The target is the molybdopterin synthase sulfur carrier subunit: MLDVKYFGAVAEKTKVDGETLAISNLSLQELVDELEQKYDLSSLSYSIAVNQKMVQDTNSYMLMSNDVVALLPPFAGG

The starting nanobody, numbered sequentially rather than by an antibody scheme, is: QVQLQESGGGLVQAGGSLRLSCAVSGIRLLFTAPYWYRQAPGKQRELVAIIDGDGETEYADSAKGRFTISRDNTKNTVYLQMDNLKPEDTAVYYCNAKYFRDEYWGQGTQVTVSS

Predicted complex (target, then binder):
């Protein structure tokens, strides 16, 4: 099981704050590709965290059961 | 568009075997958790078998030891191997796939086991 969380502009596109997926043995890039296709997210700027840690190389990151993946749009700082 | 198409049903004598197939199109099976359900005349639809995205399986008590669910992600197909069939296995068998928050059902395939 994977838990996926959507924030800000990402959540506006998905229409939900998160969901649970009954899959865990895949790369993070595979999940991101599917989410971008399903929710049309490729035009958005966002970062990805897994278990509260930012992940930059999504191609080499392998998801595990009970991982929590967060799609985080940038926030503006002062 | 998403379509689930069952096949492999038919008439078989008690003690026999059948292999059901569920061909999935429009979504990638990799991102789903397929189920097999069945419904006998006058009864509620009941869960038969589950295979999750990691390949772990669960079976209803009535199916344990006789039925085997499997999946082939490259052919986008789910299978149910049914062995040692009994007259009480007679039902329409449906495959089901949950894809994110959506749920899809096939049309069903009739399995009839004669005594």
């Amino acid at each position: 099981m994977l838990d996926v969380k959507y924030f800000g502009a990402v959540a506006e596109k998905t229409k939900v704050d998160g969901e649970t997926l009954a899959i865990s043995n895949l790369s993070l890039q595979e999940l991101v590709d599917e989410l971008e296709q399903k929710y049309d997210l490729s035009s958005l700027s966002y970062s990805i965290a897994v278990n509260q840690k930012m992940v930059q190389d999504t191609n080499s990151y392998m998801l595990m059961s009970n991982d929590v993946v967060a799609l985080l749009p940038p926030f503006a700082g002062g | 568009q998403v379509q689930l198409q069952e096949s492999g049903g038919g008439l078989v004598q008690a003690g026999g075997s059948l292999r059901l197939s569920c061909a999935v199109s429009g979504i990638r099976l990799l991102f789903t958790a397929p189920y097999w359900y069945r419904q006998a005349p006058g009864k509620q639809r009941e869960l038969v078998a589950i295979i999750d995205g990691d390949g772990e399986t669960e079976y209803a008590d009535s199916a344990k030891g006789r039925f085997t669910i499997s999946r082939d992600n490259t052919k986008n197909t789910v299978y149910l191997q049914m062995d040692n069939l009994k007259p009480e296995d007679t039902a329409v068998y449906y495959c089901n796939a949950k894809y994110f928050r959506d749920e899809y059902w096939g049309q069903g395939t009739q399995v009839t086991v004669s005594s």

All structures and binding changes described here are computed predictions, not measurements.

The first variant, R28N/T32A, alters CDR1, where Arg28 forms a salt bridge with Glu34 on a target helix and Thr32 grazes target Ala22. It is annotated as affinity-enhancing in the prediction and becomes the template, the design on which further swaps are made. Asn28 hydrogen-bonds to the same glutamate, while Ala32 makes no lasting contact. A neutral partner for target Glu34 thus seems sufficient, although the contacts do not explain the gain.

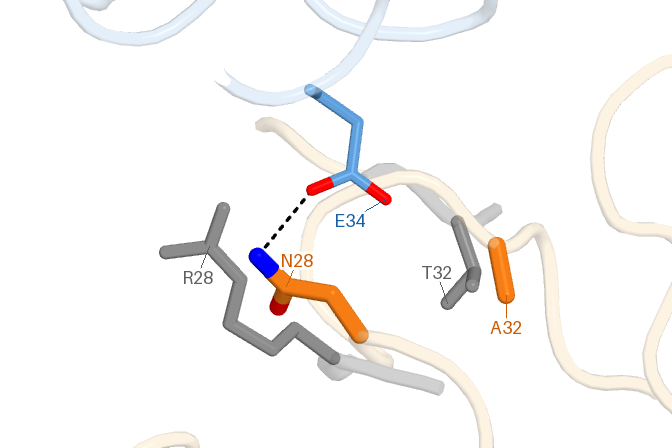
R28N/T32A beside target Glu34, with old side chains gray, new ones orange and target residues blue. Dashes in these pictures mark polar contacts in a single prediction; some don't hold up in repeat predictions, and the text doesn't count them.

In L30M/D102F, the swaps replace Leu30 of CDR1, which rests against target Ile23, and Asp102 of CDR3, which pairs with target Lys38. This variant is predicted to bind far worse than the template. No reliable pose emerges, but phenylalanine cannot form the salt bridge, a plausible part of the cost.

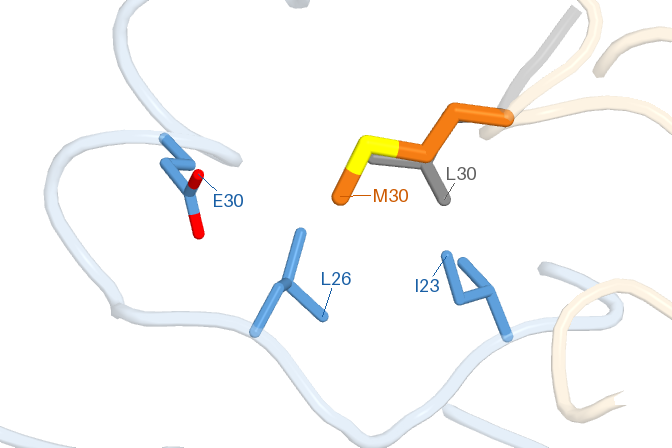
L30M near target Ile23, Leu26 and Glu30.

N28L/R101K changes Asn28, the partner of target Glu34, and CDR3's Arg101, which hydrogen-bonds to the backbone of target Thr14 and lies against Val16. The sequence containing both is expected to bind far more loosely. Its placement is uncertain; leucine's side chain cannot hydrogen-bond, and lysine may poorly reproduce the geometry of arginine's donors.

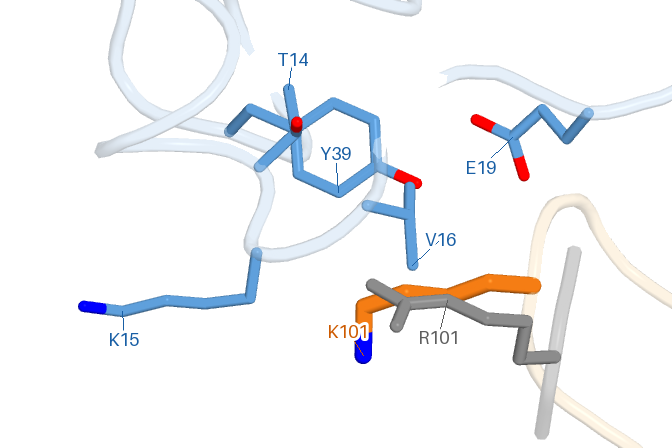
R101K among target Thr14, Val16, Glu19 and Tyr39.

F31Y/A33L/D54E/R101Y spans all three binding loops. Binder Phe31 contacts target Ile23, Leu26, Leu31 and Glu34, and Ala33 brushes target Ala22. In CDR2, Asp54 hydrogen-bonds to target Ser24 and Asn25, while Arg101 meets target Thr14 and Val16. Our model suggests that the combination greatly hinders recognition. With no dependable structure, one can only suspect that tyrosine's hydroxyl suits the largely nonpolar patch poorly, or that the longer glutamate overshoots its partners.

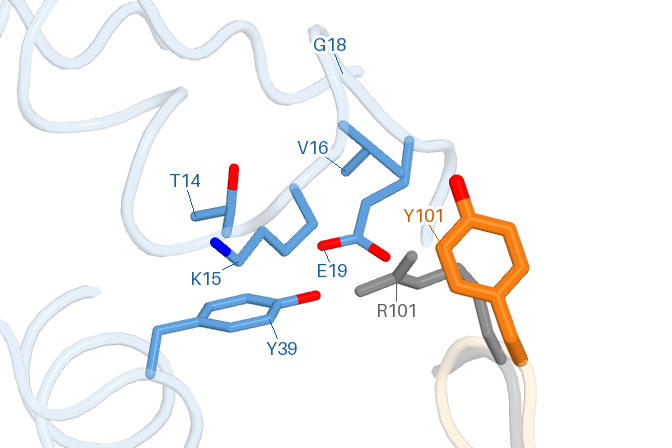
R101Y, laid onto the earlier design's pose, near target Thr14, Val16, Glu19 and Tyr39.

L30D/A33S/Y99M/F100Y alters Leu30 and Ala33, beside target Ile23 and Ala22, together with two CDR3 aromatics. Tyr99 hydrogen-bonds to target Glu34 and leans on Lys38, and Phe100 nestles among target Glu19, Leu21, Glu34, Leu35, Lys38 and Tyr39. Predicted affinity is seemingly far lower than the template's. The pose is unresolved, but possible causes include losing the tyrosine's hydrogen bond, burying a new hydroxyl and bringing an acid near target Glu30.

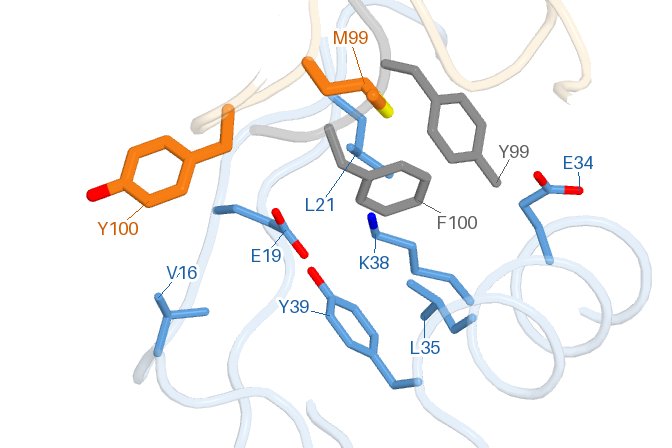
Y99M/F100Y, superposed on the earlier design's pose, with target Leu21, Glu34, Leu35 and Lys38.

L30G/G53L removes the leucine lying against target Ile23 and adds a side chain to CDR2's Gly53, whose backbone hydrogen-bonds to that of target Ala22. Per the model, the pair probably impairs recognition severely. No trustworthy complex results. Glycine may be what lets the two backbones approach closely, though lost packing at binder position 30 could also matter.

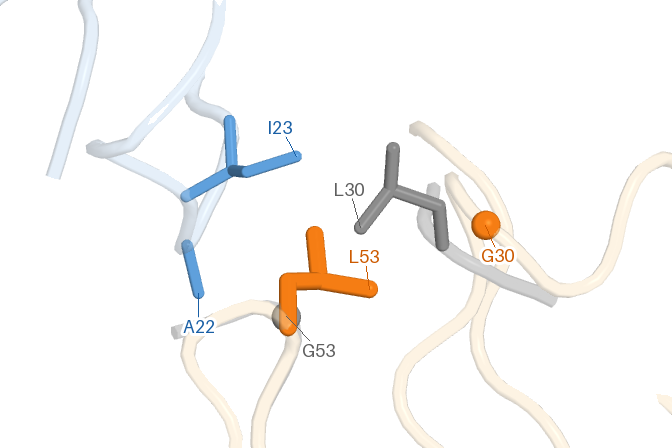
L30G/G53L beside target Ala22 and Ile23.

L30R/A33V again replaces Leu30, the neighbor of target Ile23, along with Ala33, which skims target Ala22. The variant is annotated as affinity-enhancing by the model and becomes the template. Arg30 forms a salt bridge with target Glu30 and a hydrogen bond to the backbone of Asn25. Binder Val33 remains marginal, and Phe100 loses contact with target Tyr39. A long cationic side chain reaching the acidic helix is a likely benefit, although neither swap is tested alone.

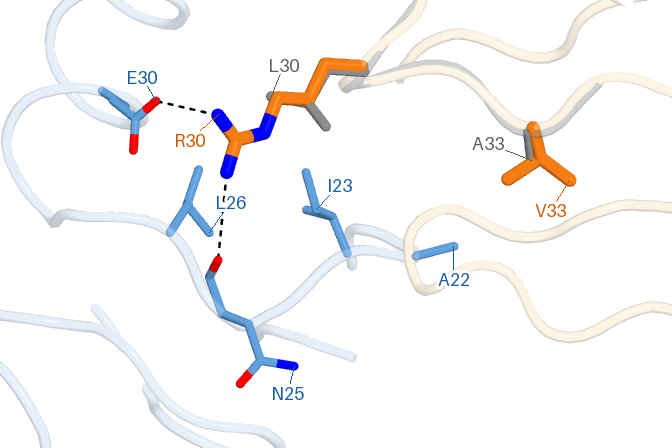
L30R/A33V with target Ala22, Ile23, Asn25 and Glu30.

F31W/D54E/F100R/R101Y replaces both phenylalanines that lie against target leucines, as well as Asp54, bonded to target Ser24. It also removes Arg101, which in this template adds a salt bridge to target Glu19 and a hydrogen bond to Tyr39. The variant binds far worse in the prediction. It cannot be placed with confidence, but arginine's charge would plausibly be unwelcome between target Leu21 and Leu35.

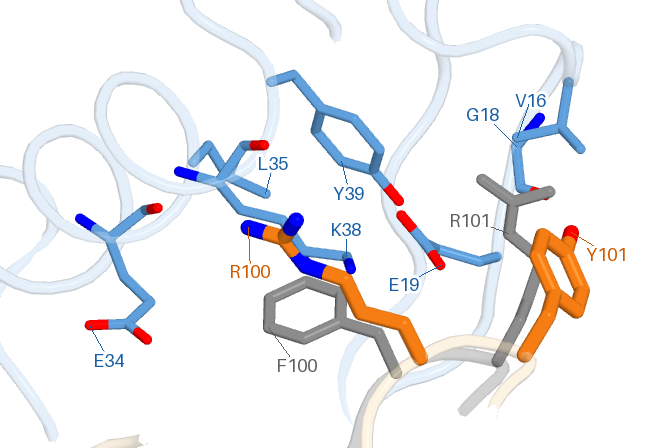
F100R/R101Y, laid onto the earlier design's pose, near target Val16, Glu19, Leu35 and Tyr39.

L29I/P34M/G55S/R101Q changes Leu29 and Pro34 in CDR1 and Gly55 in CDR2, none in stable contact, plus Arg101, which engages target Thr14, Val16, Glu19 and Tyr39. The sequence containing these swaps is predicted to bind more tightly and becomes the template. Gln101 gives up the salt bridge but keeps the packing and both hydrogen bonds, suggesting that charge is dispensable here. Binder Asp52 now meets target Ala22, and Phe100 regains target Tyr39, while Asn28 loosens from target Glu34 and Arg30 loses its bond to the target backbone. The other three swaps still make no steady contact but may reshape the loops, so credit cannot be assigned.

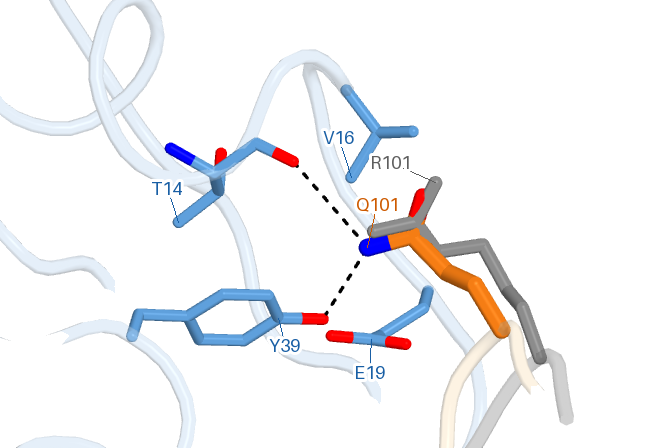
R101Q among target Thr14, Val16, Glu19 and Tyr39.

G53F/D54E alters adjacent CDR2 residues: Gly53 bonds to the backbone of target Ala22, and Asp54 to both the backbone and side chain of target Ser24. Our model suggests that these swaps strongly hinder recognition. No convincing pose is found. Since both enlarge the residue, crowding against the target loop is a reasonable inference.

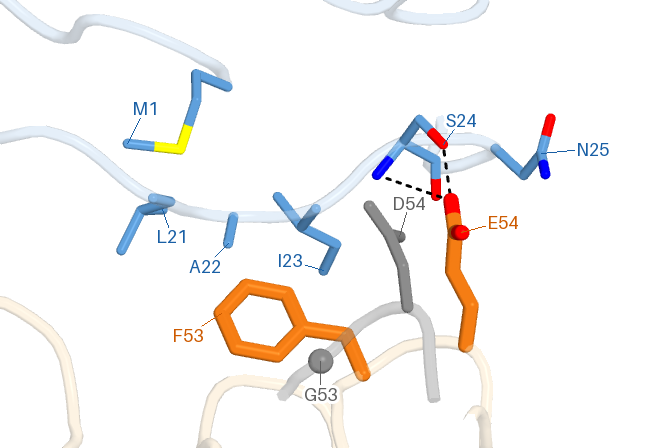
G53F/D54E along target Ala22, Ile23, Ser24 and Asn25.

F31T/D54H replaces the ring covering target Ile23, Leu26 and Leu31 and the carboxylate holding target Ser24. Compared with the template's, its computed affinity appears far lower. The geometry is uncertain, but threonine offers little nonpolar surface, and histidine is unlikely to accept hydrogen bonds in the same arrangement as aspartate.

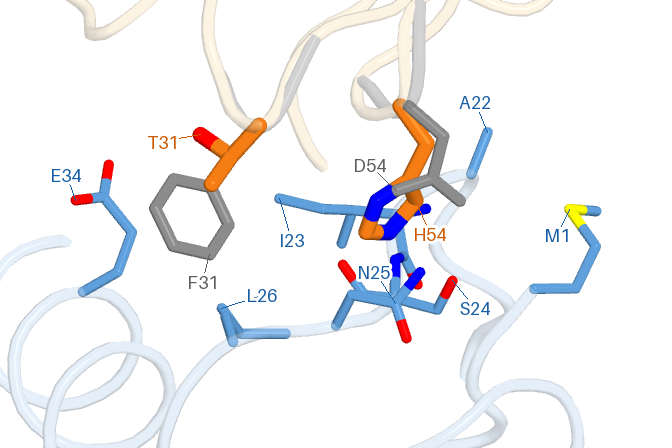
F31T/D54H, superposed on the earlier design's pose, with target Ile23, Ser24, Leu26 and Glu34.

F31V/D52A/F100V/D102N shrinks both phenylalanines facing the target helix, trims Asp52 beside target Ala22 and neutralizes Asp102, the partner of target Lys38. Per the model, this probably impairs recognition greatly. No pose is reliable enough to read, though valines would be expected to leave gaps where the rings sit, and asparagine cannot maintain an ion pair.

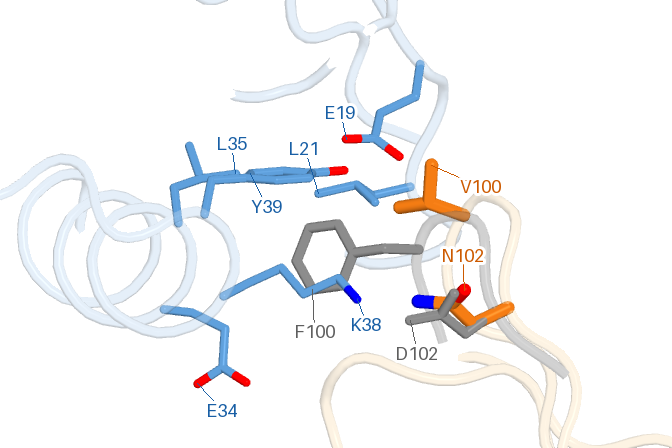
F100V/D102N, laid onto the earlier design's pose, near target Leu21, Leu35, Lys38 and Tyr39.

R30A/V33P/G53V/D54Y changes Arg30, which touches target Ile23 and pairs with Glu30, and Val33, at the edge of target Ala22. It also replaces Gly53 and Asp54, bonded to target Ala22 and Ser24. The prediction annotates it as strongly affinity-lowering. The binding mode is unsettled; a lost salt bridge, a backbone constrained by proline and added bulk in CDR2 could each contribute.

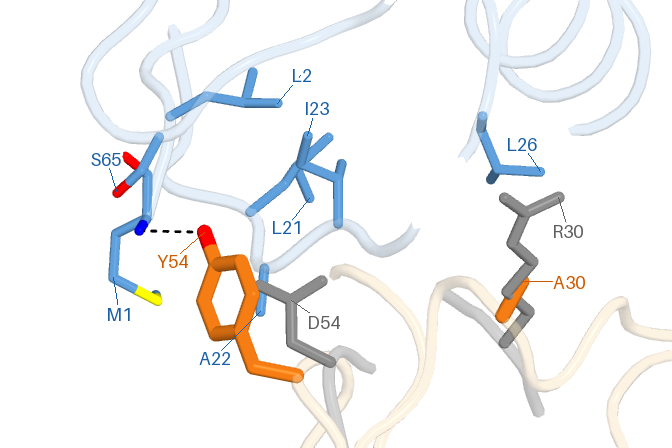
R30A/D54Y near target Met1, Leu21, Ala22, Ile23 and Leu26.

N28S/F31V alters Asn28, now only grazing target Glu34, and Phe31, which contacts target Ile23, Leu26, Leu31 and Glu34. This variant is modelled to bind worse than the template. Ser28 hydrogen-bonds to target Glu34, but Val31 reaches neither leucine. Binder Asp54 gains a bond to the backbone of target Asn25, whereas Arg30 and Asp52 lose packing and Gln101 loses its bond to target Thr14. The new polar contacts apparently fail to compensate for shallower hydrophobic packing.

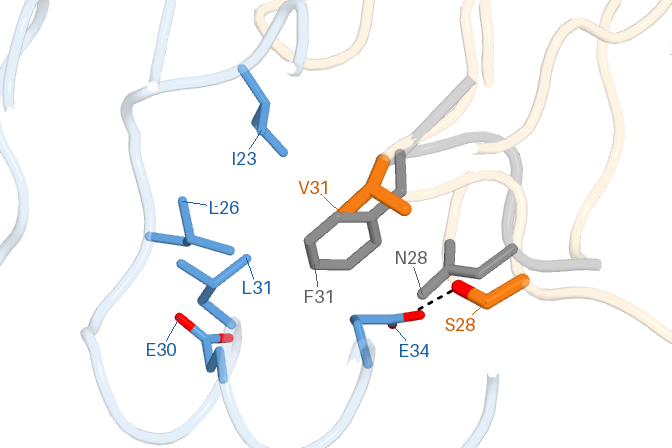
N28S/F31V with target Ile23, Leu26, Leu31 and Glu34.

N28H/F31W/D54S/F100L revisits those two CDR1 positions and also changes Asp54, at target Ser24, and Phe100, between target Leu21 and the helix. The sequence containing them is predicted to bind far more loosely. His28 makes no stable contact, Trp31 spreads onto target Leu21 and Glu30, and Arg30 regains the backbone of target Asn25. Ser54 makes a backbone bond to target Ala22 in place of the Ser24 bonds, and Leu100 misses target Glu34 and Tyr39. These losses may outweigh the tryptophan's broader footprint, which need not mean a better fit.

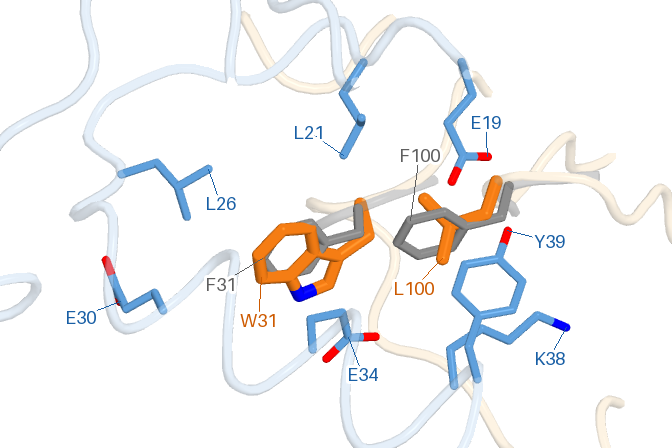
F31W/F100L among target Leu21, Leu26, Glu30, Glu34 and Tyr39.

D52L/D54I puts aliphatic side chains in place of two CDR2 aspartates, Asp52 against target Ala22 and Asp54 at target Ile23 and Ser24. Our model suggests that this markedly hinders recognition, and the template stays. Leu52 only brushes target Ala22, and Ile54 target Asn25. Binder Arg30 shifts from target Ile23 to Leu26 and Gln101 gains a backbone bond to target Glu19, but Gly53 loses its own backbone bond. CDR2 seems to disengage without its polar anchor.

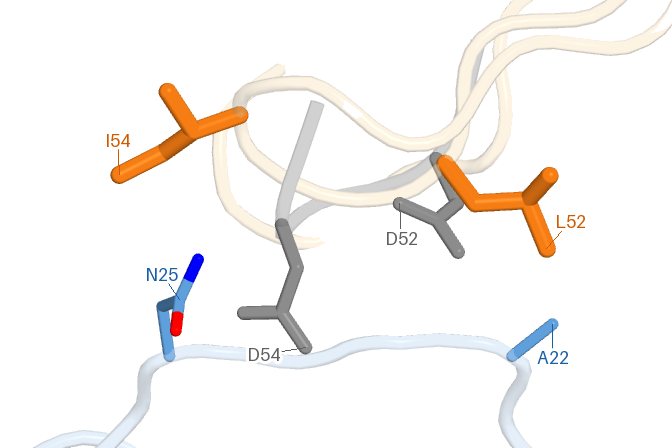
D52L/D54I, with the old binder laid onto the new pose, beside target Ala22 and Asn25.

The best design therefore carries R28N/L29I/L30R/T32A/A33V/P34M/G55S/R101Q. It is predicted to bind far better than the starting nanobody, with moderate confidence in the modelled interface. Its sequence is: QVQLQESGGGLVQAGGSLRLSCAVSGINIRFAVMYWYRQAPGKQRELVAIIDGDSETEYADSAKGRFTISRDNTKNTVYLQMDNLKPEDTAVYYCNAKYFQDEYWGQGTQVTVSS

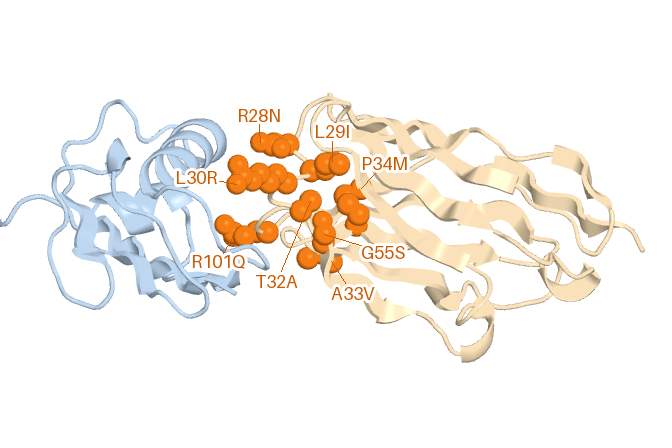
The whole final complex, with the target pale blue, the binder pale orange and side chains that differ from the start as orange spheres.

Against this target, the predictions favor a binder built around two phenylalanines, Phe31 over target Ile23, Leu26 and Leu31, and Phe100 among target Leu21, Leu35 and Tyr39. They also favor a compact, polar CDR2, with Gly53 pairing with the target backbone and Asp54 holding target Ser24. Along the target helix, Glu30 is matched by a cation at binder position 30, Glu34 by binder Tyr99, and Lys38 by an acid at binder position 102. Binder position 101 accepts a flexible hydrogen-bond donor, arginine or glutamine, and lightly engaged CDR1 positions leave room for variation. Because swaps always come in groups, these preferences remain inferences. The predictions nonetheless consistently disfavor variants that replace either phenylalanine, add bulk at position 53, or give up the aspartate at 54 or 102.